# A helical minibinder against uracil phosphoribosyltransferase

The target was uracil phosphoribosyltransferase from Sar, an enzyme that salvages uracil to make UMP.

Target sequence: MQTAVEQNPRASLFSTRGTTALLRIVRDKRTPQKEYASAADRLCHLLAEEALASIVSDDEVSDVETPCGRARMSGGRHVDTSNMCVVDIMRSGAILMEAVRKLAPDIKTAKILIQRDEATALPCLMYSKLPPNIADYHHVLLCDPMLATGGSACAAIDVLKLAGVAPEKILFANVISCPEGLRRVAEHAQEVRILTTAVDDHLDERKFIIPGLGDFGDRYYGTSGYQEGHWGELCVP

The starting binder had 75 residues in three helices: GLSREERREEIRRITINMLFAANYRGEAYKRGEVSADDAIEEARSLIREVRREDPKEKKTVDMIREAIRKVKAAR

Here is the predicted structure of the unmutated complex.
């Protein structure tokens, strides 16, 4: 059977020896928080560079004048960041968003906080702050390191669509994804493009990506579930 | 207490959450876990409030109407 990325015409896998090396570090349950955050920042930098070059979907051919001549180049042109917005699916989407902001400090940003209502298990929009003219931007880069069930991604896409963003203008970038999440987004908003650094096997009963890396946000920020000295053991109650 | 801008943002958030309930857990409306009738009545009240402040406001009203349609379809 083909992989979920091969079966989704809007999904792309960004996997290199460099991204794989950094993934090894963030996947390893023994990686302490300081080293995790450093590797995650470097991985998100690579993904941010790829996303900014990929969001413009043509392979325009042009010449670049060098001190020694002229280079004919195809594609790989960075987007004009004055025409785009980067969106943080809070909390962990900020990790990739900040990597983008280091590359383009003037880029407009948005934040969307979606949490699961404990009583109903429904996604609940808790906070949003979008540029008022977000519908006019040519590109929207949606950021969340994890594409698990796709629930938060689909909810964030709905917020953007209701704000007037055409879904074909959205590129969703993530670090780890799985077939369920990829399918869910494709079925929900088929025009949205996805850029991911890995497609893992499946979700467990708790909806963690398997083999995954645990909880990206908790490991990056050092909040819960993964403490130094306990990362080689199950810390889940 | 809320400024007009803060109240408008709250209305949008409420409306989006009605859509989430309809889109992601439609069975919750069917089983009565979330009252569809109460949600529809609240949505209608929100339309009246928005129109009272700005009779020409279309984007927010259309969003609320879409939420009503989705809740009705889900119950």
């Amino acid at each position: 059977m083909q992989t979920a990325v091969e079966q989704n015409p809007r999904a792309s896998l960004f996997s290199t020896r460099g991204t794989t090396a950094l993934l090894r570090i963030v996947r390893d349950k023994r990686t302490p928080q300081k080293e995790y955050a450093s590797a995650a920042d470097r991985l998100c930098h690579l993904l941010a560079e790829e996303a900014l070059a990929s969001i413009v979907s043509d392979d325009e051919v042009s010449d670049v004048e060098t001190p020694c001549g002229r280079a004919r180049m195809s594609g790989g042109r960075h987007v004009d960041t004055s025409n785009m917005c980067v969106v943080d699916i809070m909390r962990s989407g900020a990790i990739l968003m900040e990597a983008v902001r280091k590359l383009a400090p003037d880029i407009k940003t948005a934040k969307i906080l979606i949490q699961r209502d404990e009583a109903t298990a429904l996604p609940c929009l808790m906070y949003s702050k979008l540029p008022p003219n977000i519908a006019d931007y040519h590109h929207v880069l949606l950021c969340d390191p994890m594409l698990a069930t796709g629930g938060s991604a689909c909810a964030a896409i709905d917020v953007l669509k209701l704000a007037g963003v055409a879904p074909e203008k959205i590129l969703f970038a993530n670090v780890i994804s799985c077939p369920e999440g990829l399918r869910r987004v494709a079925e929900h908003a088929q025009e949205v493009r996805i850029l991911t650094t890995a497609v893992d096997d499946h979700l467990d009963e708790r909806k963690f990506i398997i083999p995954g890396l645990g909880d990206f946000g908790d490991r990056y920020y050092g909040t819960s579930g993964y403490q130094e000295g306990h990362w080689g053991e199950l810390c889940v109650p | 207490g809320l400024s007009r801008e803060e109240r408008r943002e709250e209305i949008r958030r409420i409306t989006i959450n009605m859509l989430f309930a309809a889109n992601y857990r439609g069975e919750a409306y069917k089983r009565g876990e979330v009252s569809a009738d109460d949600a529809i009545e609240e949505a209608r009240s929100l339309i009246r409030e928005v129109r009272r402040e700005d009779p020409k406001e279309k984007k927010t009203v259309d969003m609320i109407r879409e939420a009503i349609r989705k809740v009705k379809a889900a119950r």

The target site joined a largely nonpolar strand, Leu122 to Met126, with a helix bearing Ala155, Asp158 and Leu162. The binder's first helix lay across both. All structures and binding effects described here were computed, and none was tested by experiment. Every swap was made in the binder, starting from the best design so far.

## Round 1: R31N and S35T

When R31N and S35T were introduced, the predicted complex was much tighter. Neither position, in the first helix and the following loop, contacted the target steadily before or after, so local contacts did not explain the gain. The pose shifted, however: binder Asn23 gained a hydrogen bond to target Asp158, and binder Leu19 moved from target Leu162 to Asp158. Both swaps were carried forward.

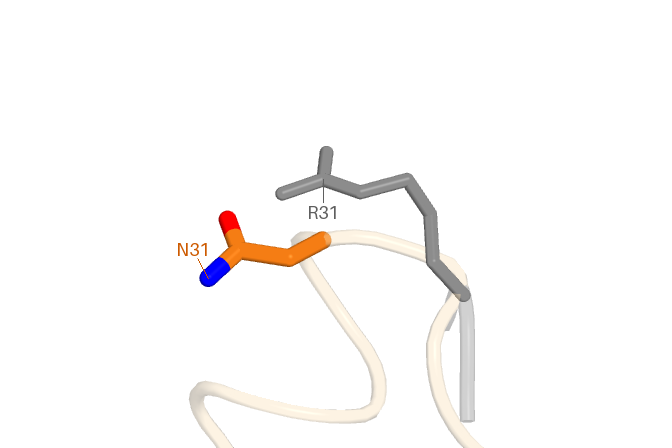
R31N with the old binder laid onto the new pose, the old side chain gray and the new orange; target residues, blue in close-ups, are too distant to appear. Throughout, dashed lines are the polar contacts of just the one model drawn; the description keeps to bonds found in a majority of the models.

## Round 2: R13M and N17V

With R13M and N17V in place, the target was predicted to be engaged far worse, and no reliable binding arrangement emerged. In the first helix, Arg13 had rested against target Leu125 and Met126, while Asn17 had touched target Cys124 and hydrogen-bonded to the Leu125 backbone. Valine's side chain cannot form that bond, a plausible cost. The pair was discarded.

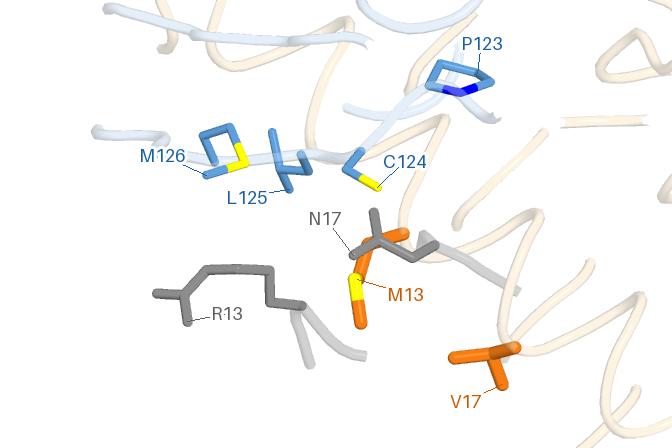
N17V and R13M laid onto the earlier pose, beside target Pro123 to Met126.

## Round 3: R13Q and E57R

For R13Q with E57R, predicted binding was greatly weakened, and the binder could not be placed with confidence. Glutamine shortened the side chain lying along target Leu125 and Met126, while arginine reversed the charge of a loop residue that had grazed target Leu162. Either could have been responsible, and neither was kept.

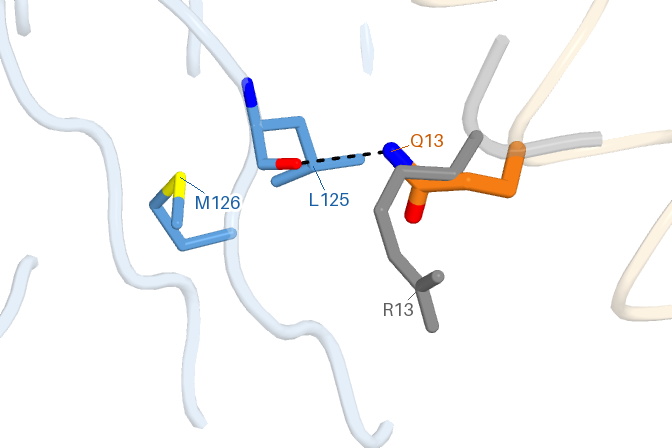
R13Q near target Leu125 and Met126.

## Round 4: R12M and L19F

Introducing R12M and L19F gave a far weaker modeled complex of uncertain geometry. Both lay in the first helix, where Arg12 had only brushed target Ser128 and Leu19 had sat against target Asp158. A rigid ring may have crowded the latter contact. Both were dropped.

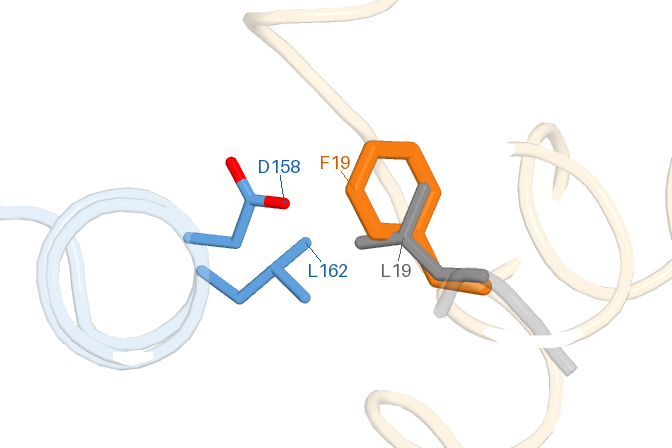
L19F near target Asp158 and Leu162.

## Round 5: F20I and K59R

With F20I and K59R, predicted engagement was far worse. Binder Phe20 had spanned target Pro123, Cys124, Leu125 and Ala155; isoleucine reached only Pro123 and Ala155, suggesting that the broad ring filled this hydrophobic patch better. In the third helix, Arg59 still touched target Leu162, but the hydrogen bond moved from the Lys161 backbone to that of Leu162. The pair was set aside.

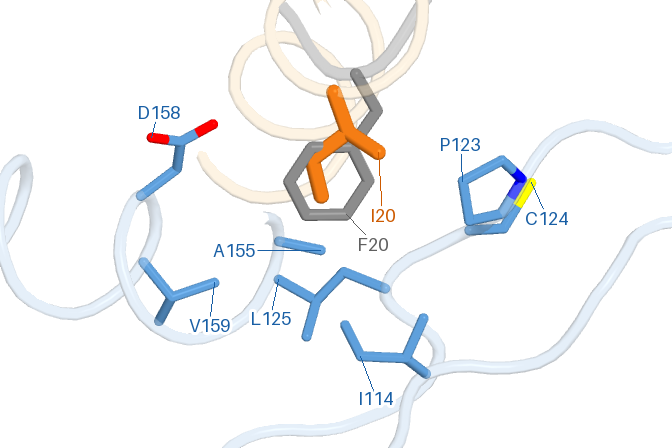
F20I among target Pro123, Cys124, Leu125 and Ala155.

## Round 6: L19A and K70Y

Computed binding fell sharply for L19A with K70Y. Alanine no longer reached target Asp158, and tyrosine, in the third helix, lost the hydrogen bond from Lys70 to the target His188 backbone. The salt bridge between binder Glu27 and target Arg184 also disappeared. Neither swap was retained.

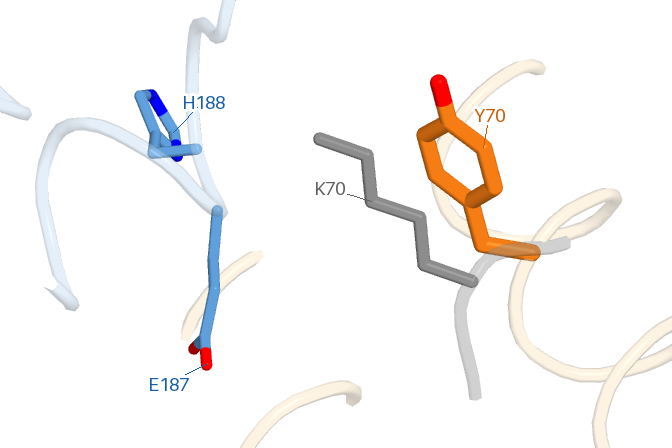
K70Y near target Glu187 and His188.

## Round 7: Y24H and T60I

When Y24H and T60I were introduced, the predicted complex was much weaker, with no dependable placement. Tyr24, in the first helix, had covered target Ala121, Leu122 and Pro123; Thr60, in the third, had just reached target Leu162. Histidine offered a smaller ring and isoleucine more hydrocarbon, but neither change clearly explained the loss. This variant was not kept.

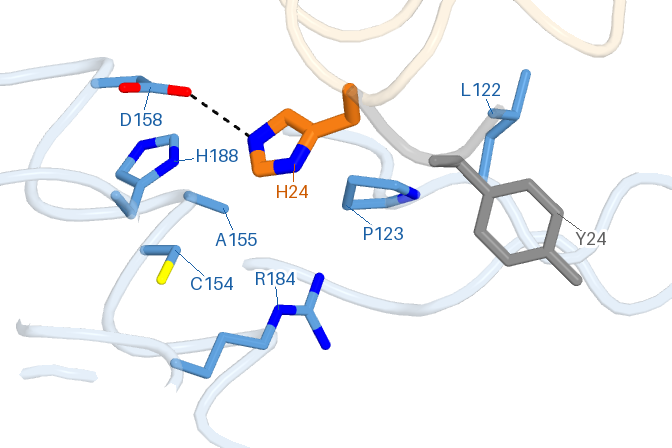
Y24H near target Leu122, Pro123, Asp158 and Arg184.

## Round 8: R13M and E27M

With R13M and E27M in place, the target was predicted to be engaged about as well as by the best design so far. Met13 preserved the contacts with target Leu125 and Met126, so a long uncharged chain could apparently serve here. Met27, also in the first helix, touched target Arg184 without the salt bridge, while binder Arg12 gained a hydrogen bond to target Ser128. The pair was not adopted.

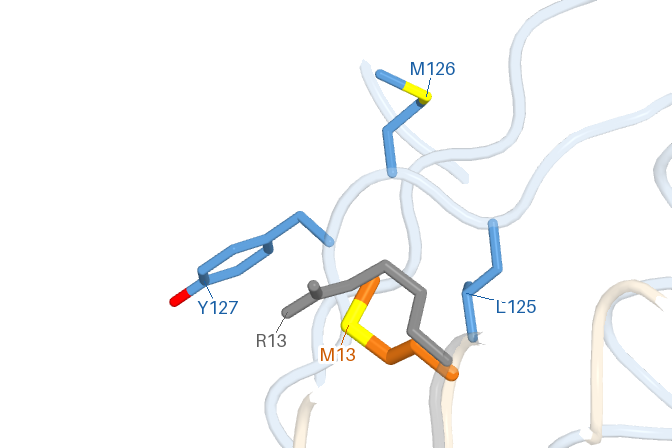
R13M beside target Leu125, Met126 and Tyr127.

## Round 9: E9D and R13M

For E9D with R13M, predicted binding was greatly weakened and the pose was unresolved. Binder Glu9 had made no steady target contact, and Met13 had been tolerated against target Leu125 and Met126 in round 8. Aspartate may have destabilized the first helix, but the contacts offered no explanation. Both were dropped.

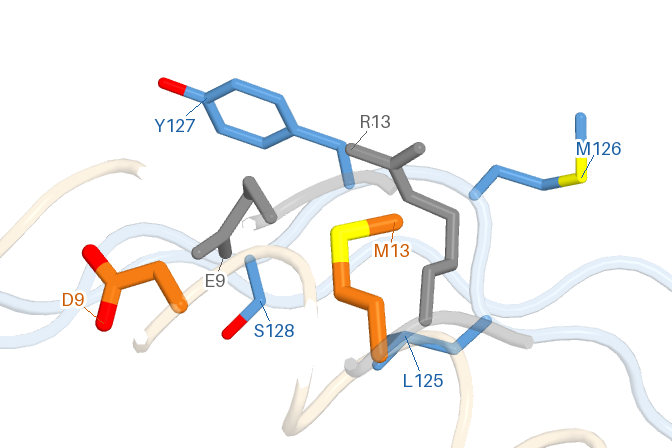
R13M and E9D near target Leu125 to Ser128.

## Round 10: F20W and Y24D

Introducing F20W and Y24D made the modeled complex far weaker and left its geometry in doubt. Both altered binder rings that had covered the target strand around Pro123. Tryptophan may have been too large between strand and helix, or aspartate too short and polar to cover target Leu122. Neither was kept.

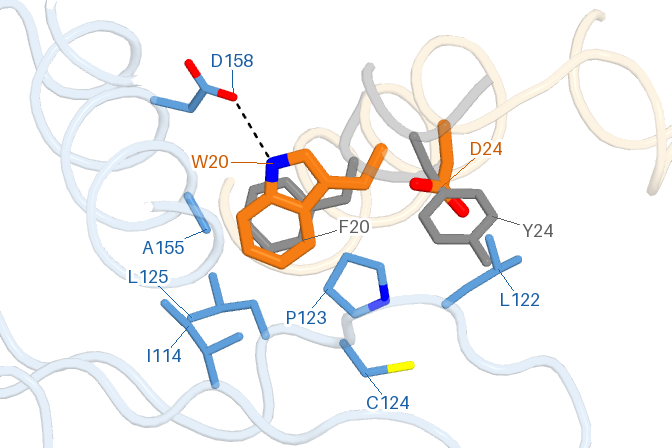
F20W and Y24D near target Leu122, Pro123, Leu125 and Asp158.

## Round 11: K59W and M63A

With K59W and M63A, predicted engagement was far worse, and no convincing pose was found. Binder Lys59 had hydrogen-bonded to the target Lys161 backbone and touched Leu162, while binder Met63 had lain across target Asp158, Lys161 and Leu162. Replacing these flexible chains with a bulky ring and a methyl group probably undermined the third helix's hold. The pair was discarded.

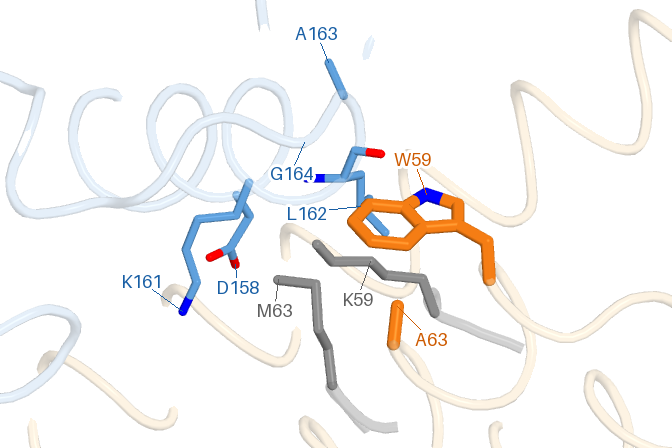
K59W and M63A laid onto the earlier pose, near target Asp158, Lys161 and Leu162.

## Round 12: L19F and Y24W

Computed binding dropped steeply for L19F with Y24W, again without a reliable placement. Both enlarged first-helix side chains, one facing target Asp158 and the other Ala121 to Pro123. The echo of round 4 cast suspicion on Phe19, although it was never tested alone. Neither swap advanced.

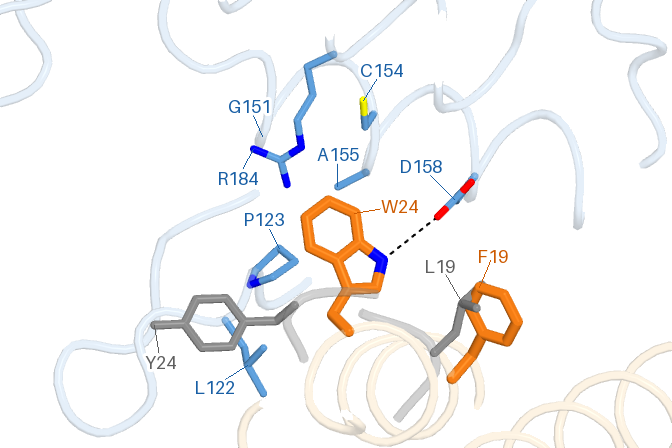
Y24W and L19F near target Leu122, Pro123 and Asp158.

## Round 13: K30R and K70S

When K30R and K70S were introduced, the predicted complex was essentially no different. Lys30, in the first helix, had formed a salt bridge with target Glu187, which arginine merely skimmed. Binder Ser70 lost the hydrogen bond to the target His188 backbone. Both polar links therefore seemed dispensable, but the best design so far stood.

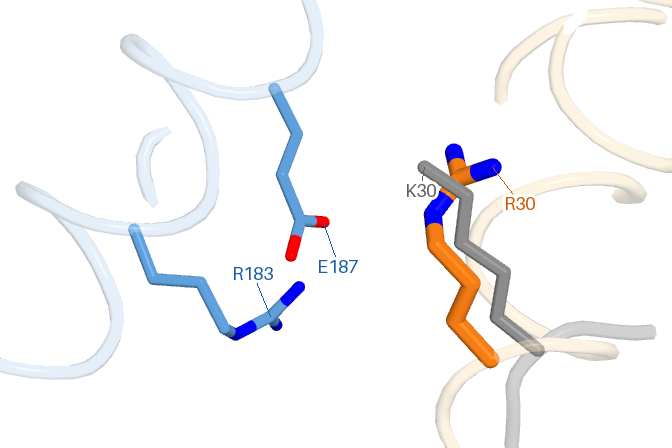
K30R near target Arg183 and Glu187.

## Round 14: R13V and N23Y

With R13V and N23Y in place, the target was predicted to be engaged far worse, in no well-defined pose. Valine lacked arginine's reach along target Leu125 and Met126. Tyrosine put a large ring where Asn23, in the first helix, had hydrogen-bonded to target Asp158. Either could have disrupted the fit, and both were dropped.

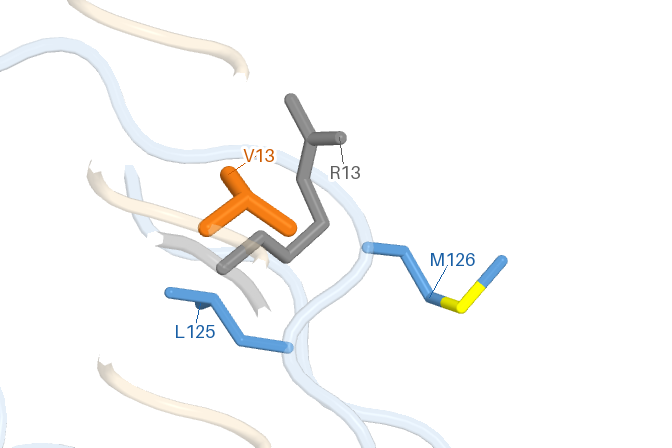
R13V near target Leu125 and Met126.

## Round 15: Y24W and K30H

For Y24W with K30H, predicted binding was greatly weakened. Binder Trp24 kept contact with target Leu122 and Pro123 but not Ala121, and His30 lost the salt bridge to target Glu187. That bridge had seemed expendable in round 13, which pointed tentatively to the larger ring. The pair was set aside.

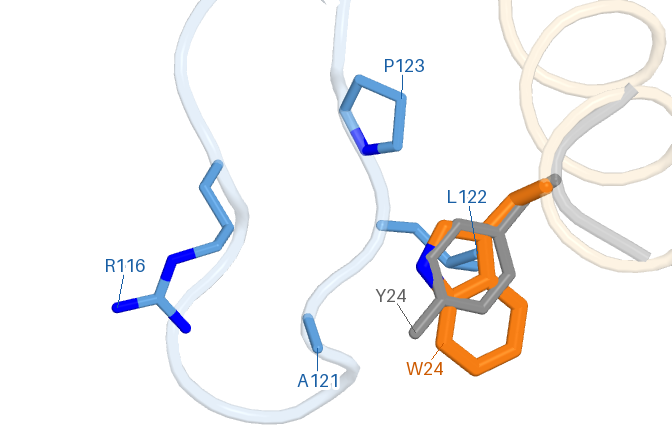
Y24W near target Arg116, Ala121, Leu122 and Pro123.

## Round 16: Y24H and E53Y

Introducing Y24H and E53Y gave a tighter modeled complex. Binder His24 retained target Leu122 and Pro123 while giving up Ala121. Position 53, in the second helix, had no steady target contact with either residue. The contacts did not explain the gain, and the contrast with round 7 suggested that the effect of His24 depended on its accompanying swap. Both were carried forward.

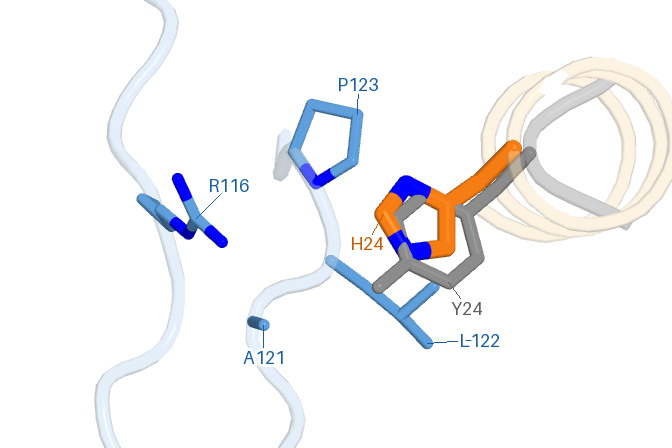
Y24H near target Arg116, Ala121, Leu122 and Pro123.

## Round 17: H24E and T60I

With H24E and T60I, predicted engagement was better than for the best design so far. Binder Glu24 still touched target Leu122 and Pro123 and added salt bridges to target Arg116 and Arg184, which the shorter aspartate of round 10 may have been unable to reach. Binder Ile60 turned a glancing contact with target Leu162 into hydrophobic packing. Either could have contributed, although T60I had also featured in the loss of round 7. Both were kept.

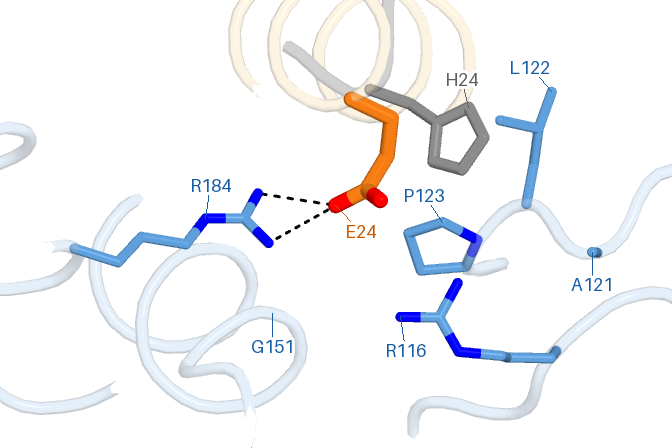
H24E near target Arg116, Leu122, Pro123 and Arg184.

## Round 18: F20L and K70I

For F20L with K70I, computed binding was weakened. Like isoleucine earlier, binder Leu20 held target Pro123 and Ala155 but lost Cys124 and Leu125. Binder Ile70 gave up hydrogen bonds to the target Glu187 and His188 backbones and only grazed Glu187. Since Ser70 had been tolerated, losing the ring seemed the likelier cause. Neither was retained.

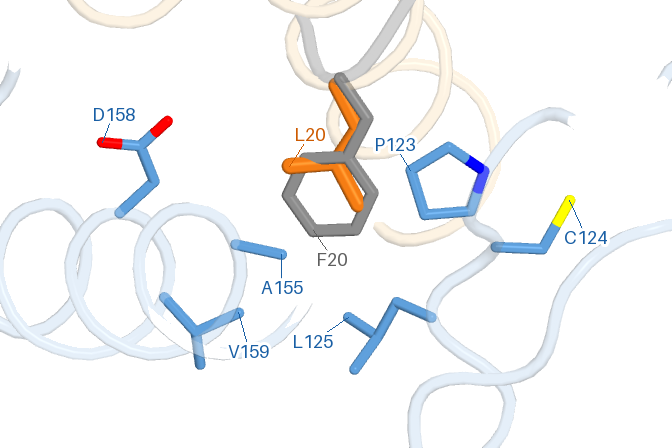
F20L among target Pro123, Cys124, Leu125 and Ala155.

## The resulting design

The best design overall came from round 17 and differed from the start by Y24E, R31N, S35T, E53Y and T60I. It had a confidently modeled interface and was predicted to bind far better than the starting binder.

Final sequence: GLSREERREEIRRITINMLFAANERGEAYKNGEVTADDAIEEARSLIREVRRYDPKEKKIVDMIREAIRKVKAAR

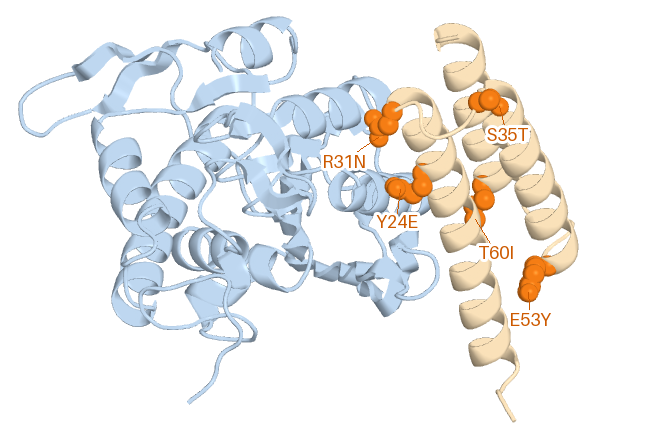
The final complex, with the target pale blue, the binder pale orange and side chains differing from the start as orange spheres.

## What this target wanted

The predictions favored a hydrophobic center, with binder Phe20 bridging the target strand and Ala155, flanked by Ile16 and a long side chain at position 13 against target Leu125. Binder Asn17 and Asn23 supplied compact hydrogen-bonding groups for the target Leu125 backbone and Asp158, with a medium-sized aliphatic Leu19 alongside. In the third helix, Lys59, Ile60 and Met63 gathered around target Leu162.

At binder position 24, the favored design had glutamate, able both to touch the strand and to pair with target Arg116 and Arg184. The polar links from binder positions 27, 30 and 70 appeared more negotiable.

The predictions argued against variants that resized Phe20 or Leu19, placed tryptophan at position 24, shortened position 13, or replaced Asn17, Asn23 or the Lys59 and Met63 pair. Because swaps always came in pairs, these preferences remained inferences about combinations.